# Redesigning a helical minibinder against a phage tail terminator-like protein

The target is a phage tail terminator-like protein from Pseudomonas, and the binder is a 94-residue helical minibinder. The site poses a mixed chemical problem. Target helix residues L4, A8, V11, L15 and A16 offer a greasy surface with little relief, and loop residues P21, A23, F27 and V30 extend it. Polar groups interrupt this surface: N7, S12, Q22, E28, Y101 and the acidic E102. A binder must cover the greasy parts while giving the polar ones suitable partners.

In the starting design, binder helix 1 does most of this work, with F40 on helix 2 reaching Q22. No laboratory measurements inform this account: the structures and the binding effects are all computational predictions. Each round is compared with the parent, the best design so far.

Target sequence: MSELKVNAALVSAYLATGIIPQARTAFEGVTFEPKAGQTWARLTNLISYREKVGMASGDSSEVGGILQIDLRYPKGVGTGPMLADADTLMRLFDPPKALIYEGQKVKIRRVQRRAISVEDIWQTVSVDVYYWANIVQP

Starting binder sequence: DQYEFYARIYVEAIAERIKTALETGNEAKLREVMAEYAEFVPKARKKVEKLLKKAEEEGDEEGIAIYEKFKRAADALERAIEELKKEGVFPDSQ

The two are predicted to dock like this:
């Protein structure tokens, strides 16, 4: 439940940028097929740890991880648009940053852009969003 | 499959993008997001409704609840857009 809201907070922030619509975004657990010639994105939420933090009644857990955002562009169109979109994500997630979704707070530790790569027919830039959140289990 | 969950989040994101475009006077962004709304929401309602029928047949209470949350968000956005059209806020009368 709380981990779902952590994911929702991250995805909501991404979708609010409008850089790539949901229809051209590959989400975990949702079927997606990219079309040649169209920009698209893949979001992967890599949970790194979950640790209890406290002994009191109503104990919380700290969860942390990386939201990996891969932006895919048709190769050969130059790097300006893809770097602009990556910069939009970098500014959005620049710490100190707190996201809130239905009462769940998610804090951003850092954001990092990876080097542009070319794979098959795509040129790709990735933005890694390092986050953490306190969640409470009933 | 979590399609309904992401569809609801996208409806909420569309609402925020409309609000931002209006607040900043960005007509190009407003036109873009309204096109996304018009393309996405009718298709999403149809797909989610099909998934609701399957959830009802299988007694999947979680699936029914997810449908209801999506429907509530989509209905709220539709109402907000209709109110804005009545106020003459949208440039889509071109």
């Amino acid at each position: 439940m709380s981990e779902l809201k952590v994911n929702a907070a991250l995805v909501s922030a991404y979708l609010a940028t409008g850089i790539i619509p949901q229809a051209r975004t590959a989400f975990e657990g949702v079927t997606f097929e990219p079309k040649a010639g169209q920009t698209w994105a893949r979001l992967t939420n890599l949970i790194s740890y979950r640790e209890k933090v406290g002994m009191a009644s109503g104990d919380s857990s700290e969860v942390g991880g990386i939201l990996q955002i891969d932006l895919r562009y048709p190769k050969g169109v130059g790097t300006g648009p893809m770097l602009a979109d990556a910069d939009t994500l970098m500014r959005l997630f620049d710490p100190p940053k707190a996201l809130i979704y239905e009462g769940q707070k998610v804090k951003i530790r850092r954001v990092q852009r990876r080097a542009i790569s070319v794979e098959d027919i795509w040129q790709t830039v990735s933005v890694d969003v390092y986050y953490w959140a306190n969640i409470v289990q009933p | 499959d979590q399609y309904e969950f992401y569809a609801r989040i996208y409806v909420e994101a569309i609402a925020e993008r409309i609000k931002t475009a209006l607040e900043t006077g960005n007509e190009a962004k407003l036109r873009e997001v309204m096109a996304e709304y018009a393309e996405f929401v009718p298709k999403a309602r149809k797909k989610v409704e099909k998934l609701l029928k399957k959830a009802e047949e299988e007694g999947d209470e979680e699936g029914i609840a997810i449908y209801e949350k999506f429907k509530r968000a989509a209905d709220a956005l539709e109402r907000a857009i209709e109110e804005l059209k009545k106020e003459g806020v949208f440039p889509d009368s071109q």

## 1. Y6R/E32M

This round makes two substitutions in the binder. On helix 1, Y6 hydrogen-bonds to target N7 and packs against V11, F27 and V30. On helix 2, E32 only grazes G18.

The pair is predicted to weaken binding, and the parent stays. The model gives no reliable placement for either new side chain, so their contacts are unknown. A likely factor is that R6 brings a positive charge to a largely greasy pocket, though E32M changes at the same time.

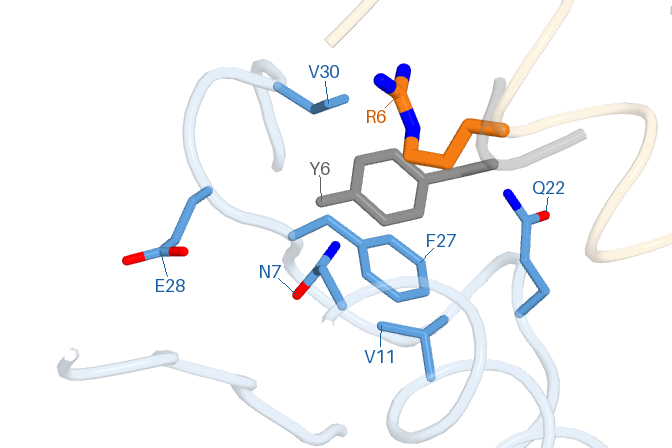
Close-up of Y6R, with the old side chain in gray, the new one in orange and target residues N7, V11, Q22, F27, E28 and V30 in blue. Each close-up shows one of several predicted models, with close polar atoms joined by dashes; the text counts only contacts that most of the models share.

## 2. Y6F/F40M

Y6 is again the residue joined to N7 and nested against V11, F27 and V30. F40, on binder helix 2, rests on target Q22.

Predicted affinity decreases, and neither substitution is kept. Both new side chains lack a dependable modelled position. Phenylalanine keeps the ring of tyrosine but not its hydroxyl, so losing the hydrogen bond to N7 may contribute; the round cannot separate this from the loss of an aromatic ring at position 40.

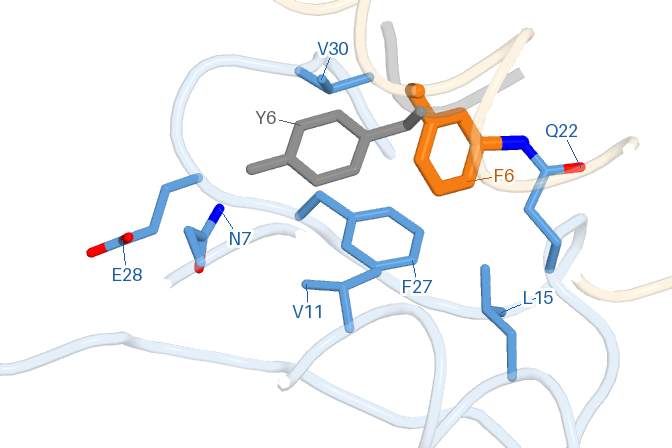
Close-up of Y6F, with target residues N7, V11, L15, Q22, F27, E28 and V30.

## 3. A7S

A single substitution adds a hydroxyl to helix 1 of the binder. The original A7 makes only slight contact with target Q22.

Predicted affinity is essentially unchanged, and the parent is retained. S7 still makes only slight contact with Q22. The small polar group seems to be tolerated here, but it forms no hydrogen bond in this model that might have brought a gain.

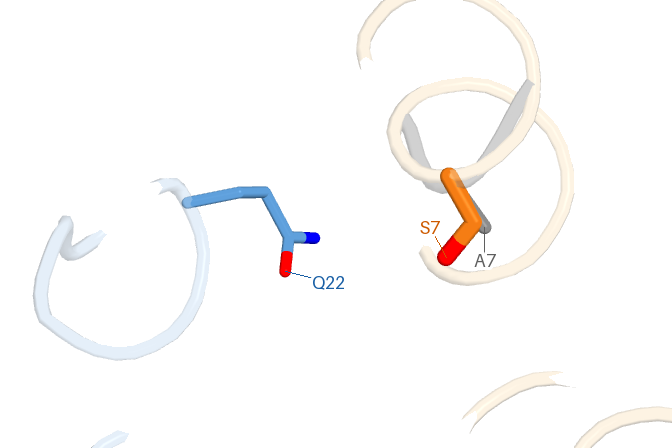
Close-up of A7S, with target residue Q22.

## 4. Y6F/A7L

Two neighbors on helix 1 change together. Y6 supplies the hydrogen bond to N7 and the packing on V11, F27 and V30, while A7 lies lightly against Q22.

The double variant comes out behind in the prediction, so the parent remains. Neither F6 nor L7 can be placed with confidence. The missing tyrosine hydroxyl and the added greasy bulk beside polar Q22 are both plausible causes, and the round does not tell them apart.

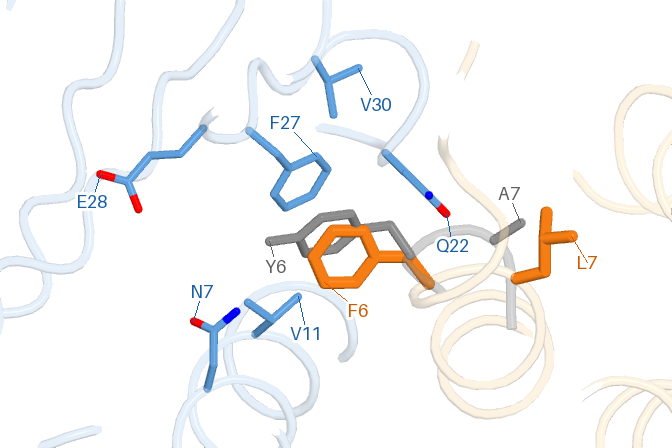
Close-up of Y6F and A7L, with target residues N7, V11, Q22, F27, E28 and V30.

## 5. A13L

This substitution enlarges a small residue on helix 1. In the parent, A13 sits against target L15.

It is expected to reduce affinity, and A13 stays. The contacts of L13 cannot be read reliably. Because this is the only change, the loss belongs to it: leucine is greasy, as L15 is, so the likelier problem is its size rather than its polarity.

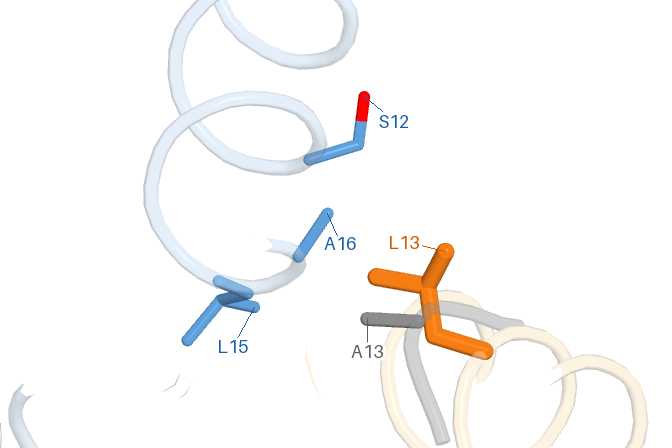
Close-up of A13L, with target residues S12, L15 and A16.

## 6. Y3V/Y10L/R17H

Three helix 1 residues change. Y3 lightly touches V30, Y10 packs against L15, P21 and Q22, and R17 lies over A16 and G18.

Predicted affinity falls, and all three substitutions are dropped. None of the replacements has a trustworthy modelled position. Each is smaller than the residue it replaces, so reduced coverage of the target is a reasonable inference, but the share of each position is unknown.

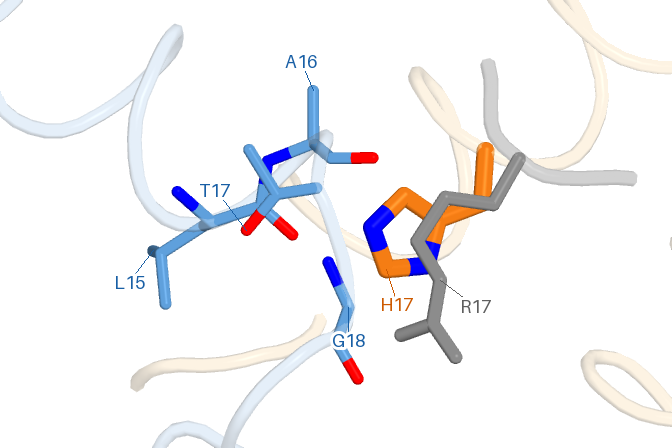
Close-up of R17H, the variant laid onto the earlier design's pose, with target residues L15, A16, T17 and G18.

## 7. Q2N/A44N

Q2, near the start of helix 1, lightly touches E28, G29 and V30. A44, on helix 2, has no steady contact with the target.

The pair is predicted to strengthen binding, and both substitutions carry forward into a new parent. N2 keeps only a light touch on V30, and N44 gains no steady contact. The unchanged Y3 now packs on V30, which may help, but the contacts do not show which substitution matters.

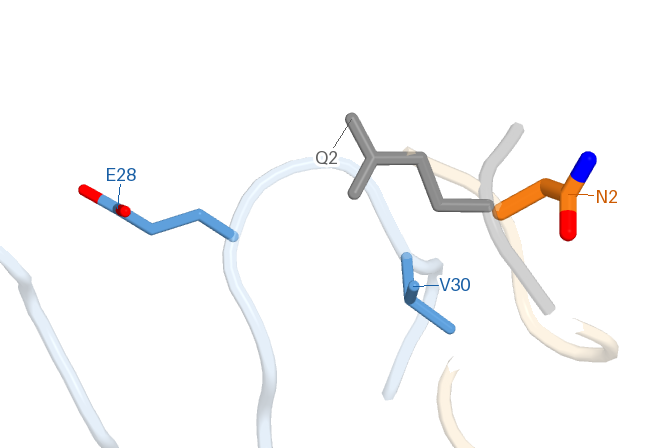
Close-up of Q2N, with target residues E28 and V30.

## 8. F5M

One aromatic residue on helix 1 is replaced. In the current parent, F5 packs against target L4.

Predicted affinity drops sharply, and F5 is retained. The model offers no dependable position for M5. Methionine is also greasy, so a change in polarity is not the obvious explanation; losing the broad aromatic ring against L4 is the more likely one.

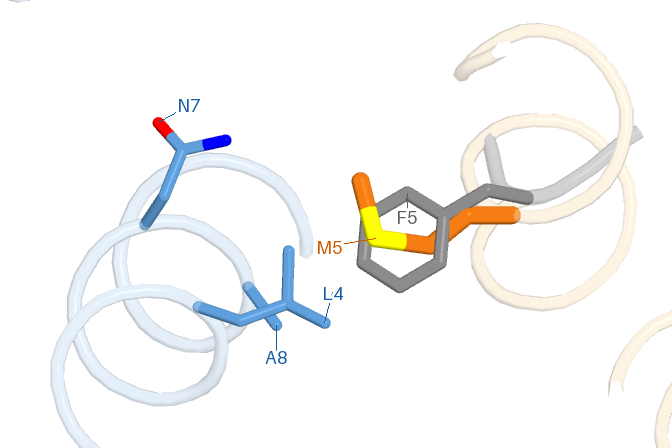
Close-up of F5M, with target residues L4, N7 and A8.

## 9. I9L

This substitution exchanges one greasy side chain for another of the same size but different branching. I9, on helix 1, packs on A8, V11 and S12.

L9 comes out far ahead in the prediction and joins the parent. It still packs on A8 and V11, but it meets Y101 in place of S12. Leucine's shape probably suits this greasy patch better, although so modest a change in contacts does not fully account for so large a gain.

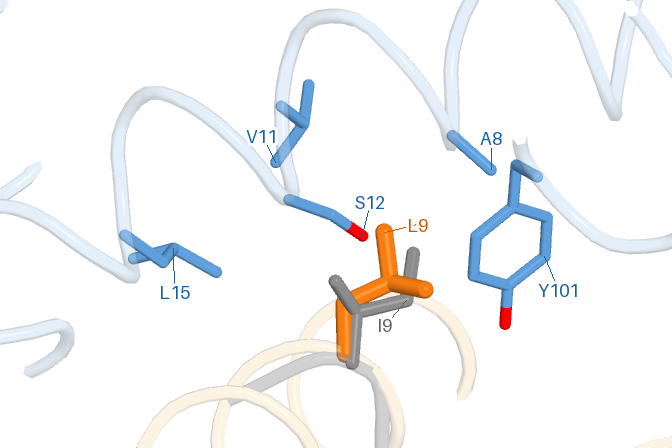
Close-up of I9L, with target residues A8, V11, S12, L15 and Y101.

## 10. Y6K/R8K/L9Y

Three central positions on helix 1 change. Y6 bonds to N7, packs on V11, F27 and V30, and makes a further hydrogen bond to Q22 through its backbone. R8 hydrogen-bonds to Y101 and forms a salt bridge with E102. L9 packs on A8, V11 and Y101.

The triple variant is predicted to weaken binding greatly, and the parent is unchanged. None of the new side chains is placed reliably. K8 keeps the positive charge, so charge alone cannot explain the loss; a charged K6 in a greasy pocket and a bulkier, more polar Y9 are both candidates.

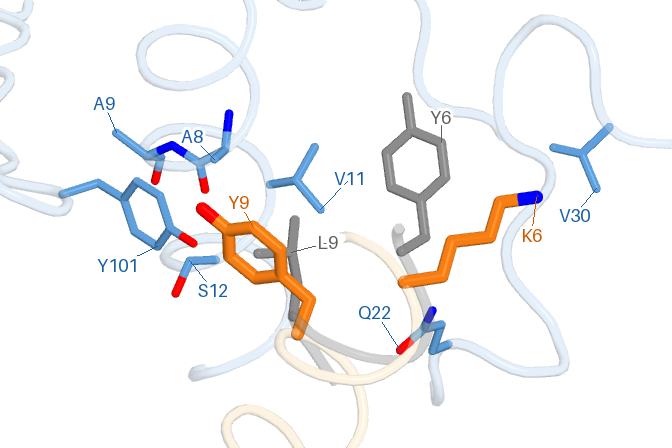
Close-up of L9Y and Y6K, with target residues A8, A9, V11, S12, Q22, V30 and Y101.

## 11. R17N/E32Y

R17, toward the end of helix 1, lies against target A16 and G18. E32, on helix 2, grazes G18.

A large fall in predicted affinity follows, and neither substitution is adopted. The modelled positions of N17 and Y32 are too uncertain to interpret. Asparagine is much shorter than arginine and lacks its charge, which may cost coverage of A16 and G18, but Y32 could share the blame.

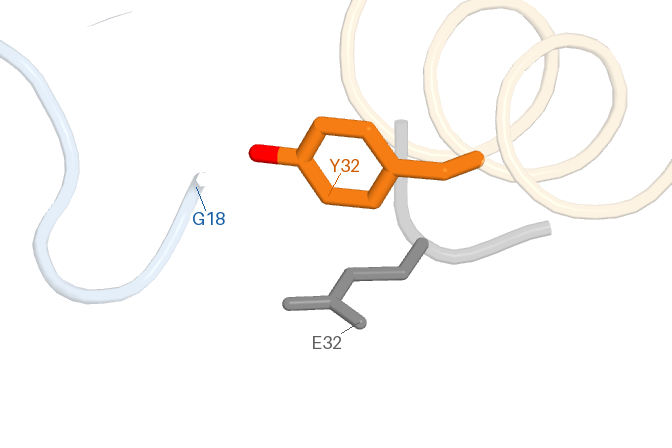
Close-up of E32Y, the variant laid onto the earlier design's pose, with target residue G18.

## 12. Y6W/R17L

Y6 contributes its hydrogen bond to N7, its packing on V11, F27 and V30, and a backbone hydrogen bond to Q22. R17 covers A16 and G18.

The pair falls far behind in the prediction, and the parent stands. No dependable pose is available for W6 or L17. Tryptophan is aromatic but larger than tyrosine and without its hydroxyl, so a poorer fit at position 6 is plausible; the change at R17 keeps this from being a clean test.

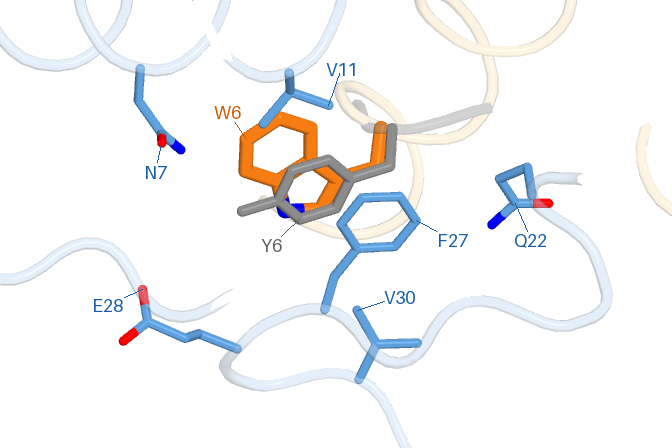
Close-up of Y6W, with target residues N7, V11, Q22, F27, E28 and V30.

## 13. A7S/E16F/E36D

The first two substitutions lie on helix 1 and the third on helix 2. A7 lightly touches Q22, E16 has no steady target contact, and E36 grazes P21.

Predicted affinity rises, and all three substitutions enter the parent. S7 now hydrogen-bonds to Q22 and F16 packs on A16, while D36 loses its slight contact. Elsewhere, Y3 packs on Q22 and hydrogen-bonds to it through its backbone, and Y10 packs on P21. The added polar and greasy contacts probably help together, since A7S alone made little difference in the earlier parent.

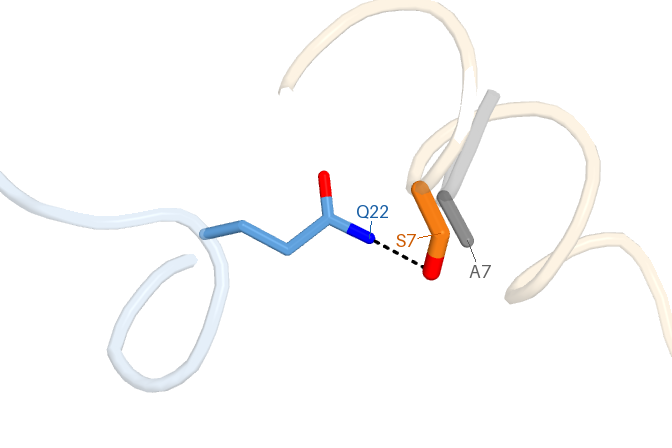
Close-up of A7S, with target residue Q22.

## 14. R45I/L52R

Both substitutions fall on helix 2, where neither R45 nor L52 steadily contacts the target.

The pair is expected to enhance affinity, and both substitutions carry forward. I45 and R52 also stay clear of the target. Other contacts shift: the side chain of N2 hydrogen-bonds to the backbone of E28, and F40 packs on P21 and A23. Y3 loses its contacts with Q22, and A13 no longer packs on A16. Any benefit is therefore indirect, and its cause is not evident.

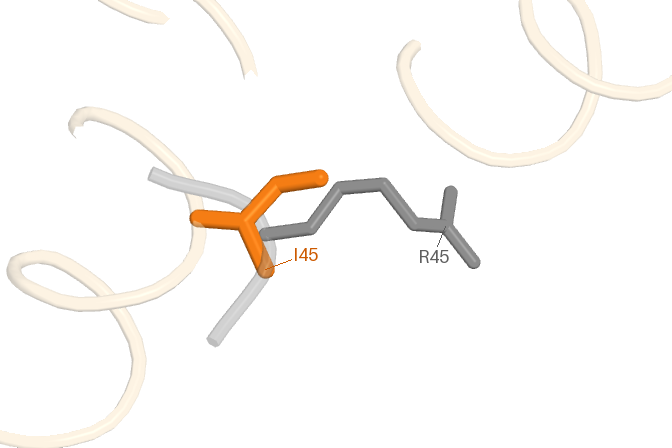
Close-up of R45I, with no target residue close enough to be drawn.

## 15. A65E/R79K/S93L

These substitutions are remote from the interface. A65 and R79 lie on helix 3 and S93 in a loop, all without steady target contact.

Even so, predicted affinity falls steeply, and the parent is kept. The replacements do not reach the target either. A hydrogen bond between N44 and Q22 disappears, but that alone hardly explains so large a loss, and the contacts do not identify which substitution is responsible.

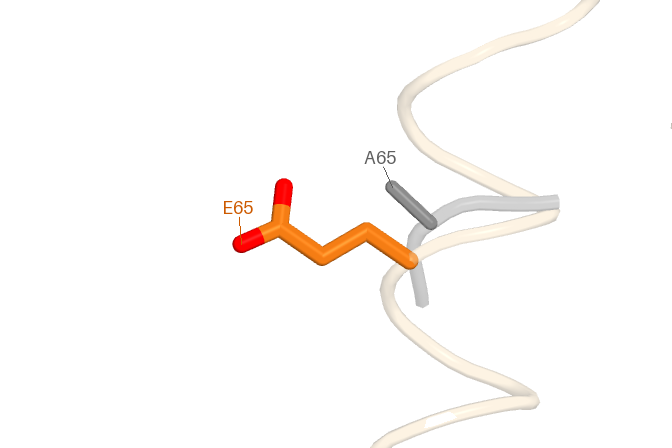
Close-up of A65E, the old binder laid onto the new pose, with no target residue close enough to be drawn.

## 16. F40W

A larger aromatic residue replaces F40 on helix 2. In the parent, F40 packs on target P21 and A23.

The substitution is predicted to weaken binding by a wide margin, so F40 remains. W40 makes only slight contact with Q22 and A23, and the hydrogen bond from N44 to Q22 is lost. Since the new residue is still aromatic, its extra bulk is the likelier difficulty.

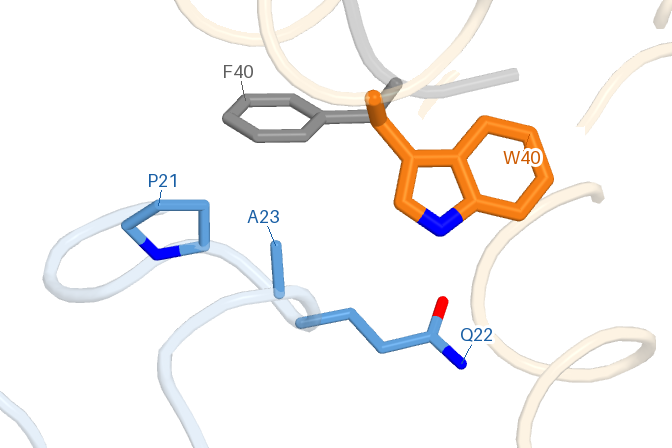
Close-up of F40W, with target residues P21, Q22 and A23.

## 17. E12T

This single substitution shortens a charged side chain on helix 1. E12 both hydrogen-bonds to target Y101 and packs against it.

T12 comes out far behind in the prediction, and the parent keeps E12. The new residue has no steady contact with the target. Threonine is polar but shorter and uncharged, so it probably cannot replace glutamate's interaction with Y101.

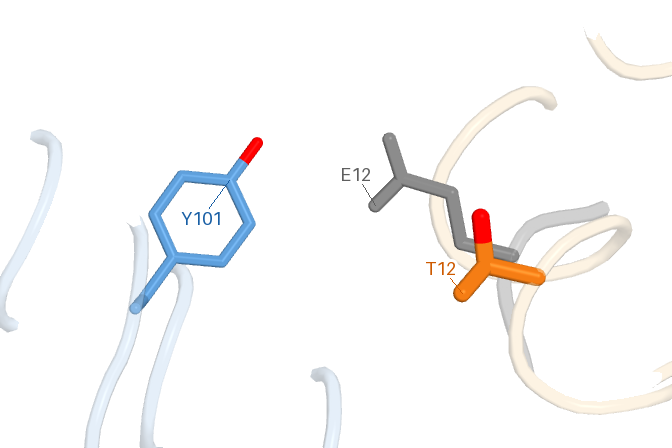
Close-up of E12T, with target residue Y101.

## 18. E4L/E32A/I64L

E4 is on helix 1, E32 on helix 2 and I64 on helix 3. None has a steady contact with the target in this parent.

The prediction shows almost no difference, and the parent is retained. L4, A32 and L64 likewise make no steady contact. That fits the small overall effect, although opposing influences within the trio cannot be excluded.

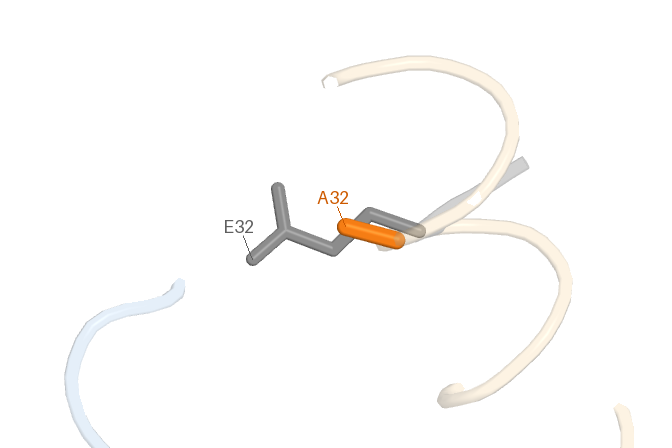
Close-up of E32A, with no target residue close enough to be drawn.

## 19. N2T/Y6V

Both substitutions are on helix 1. The N2 side chain hydrogen-bonds to the backbone of E28, and the residue packs on G29. Y6 hydrogen-bonds to N7 and packs on V11, F27 and V30.

Predicted affinity decreases heavily, and the parent survives. Neither T2 nor V6 has a reliable modelled position. Valine lacks both the ring and the hydroxyl of tyrosine, a likely source of loss, though N2T may add to it.

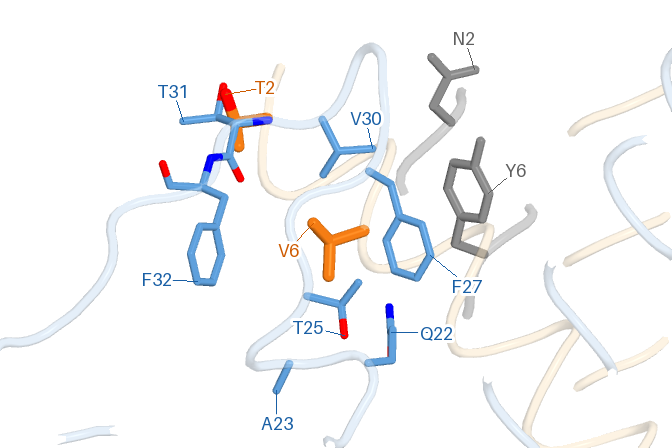
Close-up of Y6V and N2T, the variant laid onto the earlier design's pose, with target residues Q22, A23, T25, F27, V30, T31 and F32.

## The resulting design

The best design is the parent from round 14. It carries Q2N, A7S, I9L, E16F, E36D, A44N, R45I and L52R, and its predicted affinity is far higher than that of the starting design.

Final binder sequence: DNYEFYSRLYVEAIAFRIKTALETGNEAKLREVMADYAEFVPKNIKKVEKLRKKAEEEGDEEGIAIYEKFKRAADALERAIEELKKEGVFPDSQ

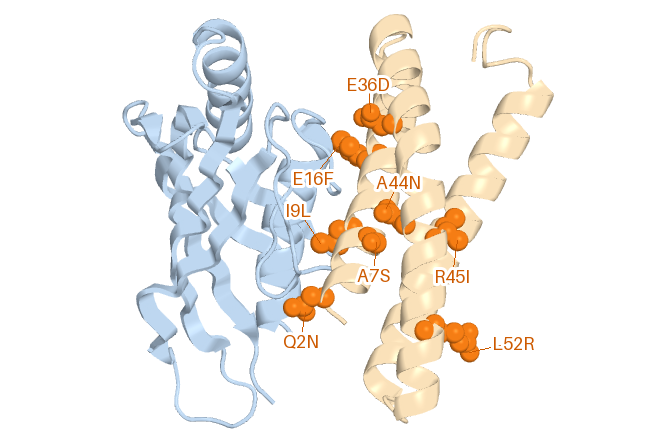
The whole final complex, with the target in pale blue, the binder in pale orange and the side chains that differ from the start as orange spheres.

## What this target wants from a binder

The predictions favor a helix 1 that matches the target's greasy surface closely and serves its polar groups at a few points. Single substitutions give the firmest lessons. Position 5 favors phenylalanine over methionine against L4. Position 9 favors leucine over isoleucine, beside A8, V11 and Y101. Position 12 favors glutamate, which engages Y101, over threonine. Position 13 favors small alanine over leucine near L15. On helix 2, position 40 favors phenylalanine over the bulkier tryptophan near P21 and A23.

Other lessons are less certain because substitutions came together. Tyrosine at position 6 pairs an aromatic ring with a hydroxyl, facing V11, F27, V30 and N7; every round that replaces it comes out behind, but always with a second change. Arginine at position 17 shows the same pattern beside A16. R8, which meets Y101 and E102, and Y10, which covers L15, P21 and Q22, also look worth keeping, though neither is tested alone. Asparagine at position 2, serine at 7 and phenylalanine at 16 all arrive in favorable combinations, so their separate contributions remain open.

The predictions advise against placing charge in the pocket around position 6, adding bulk at position 13 or 40, and trimming side chains that already hold a polar partner. They also caution against treating distant positions as neutral: substitutions without target contact accompany a gain in one round, a large loss in another and almost no change in a third.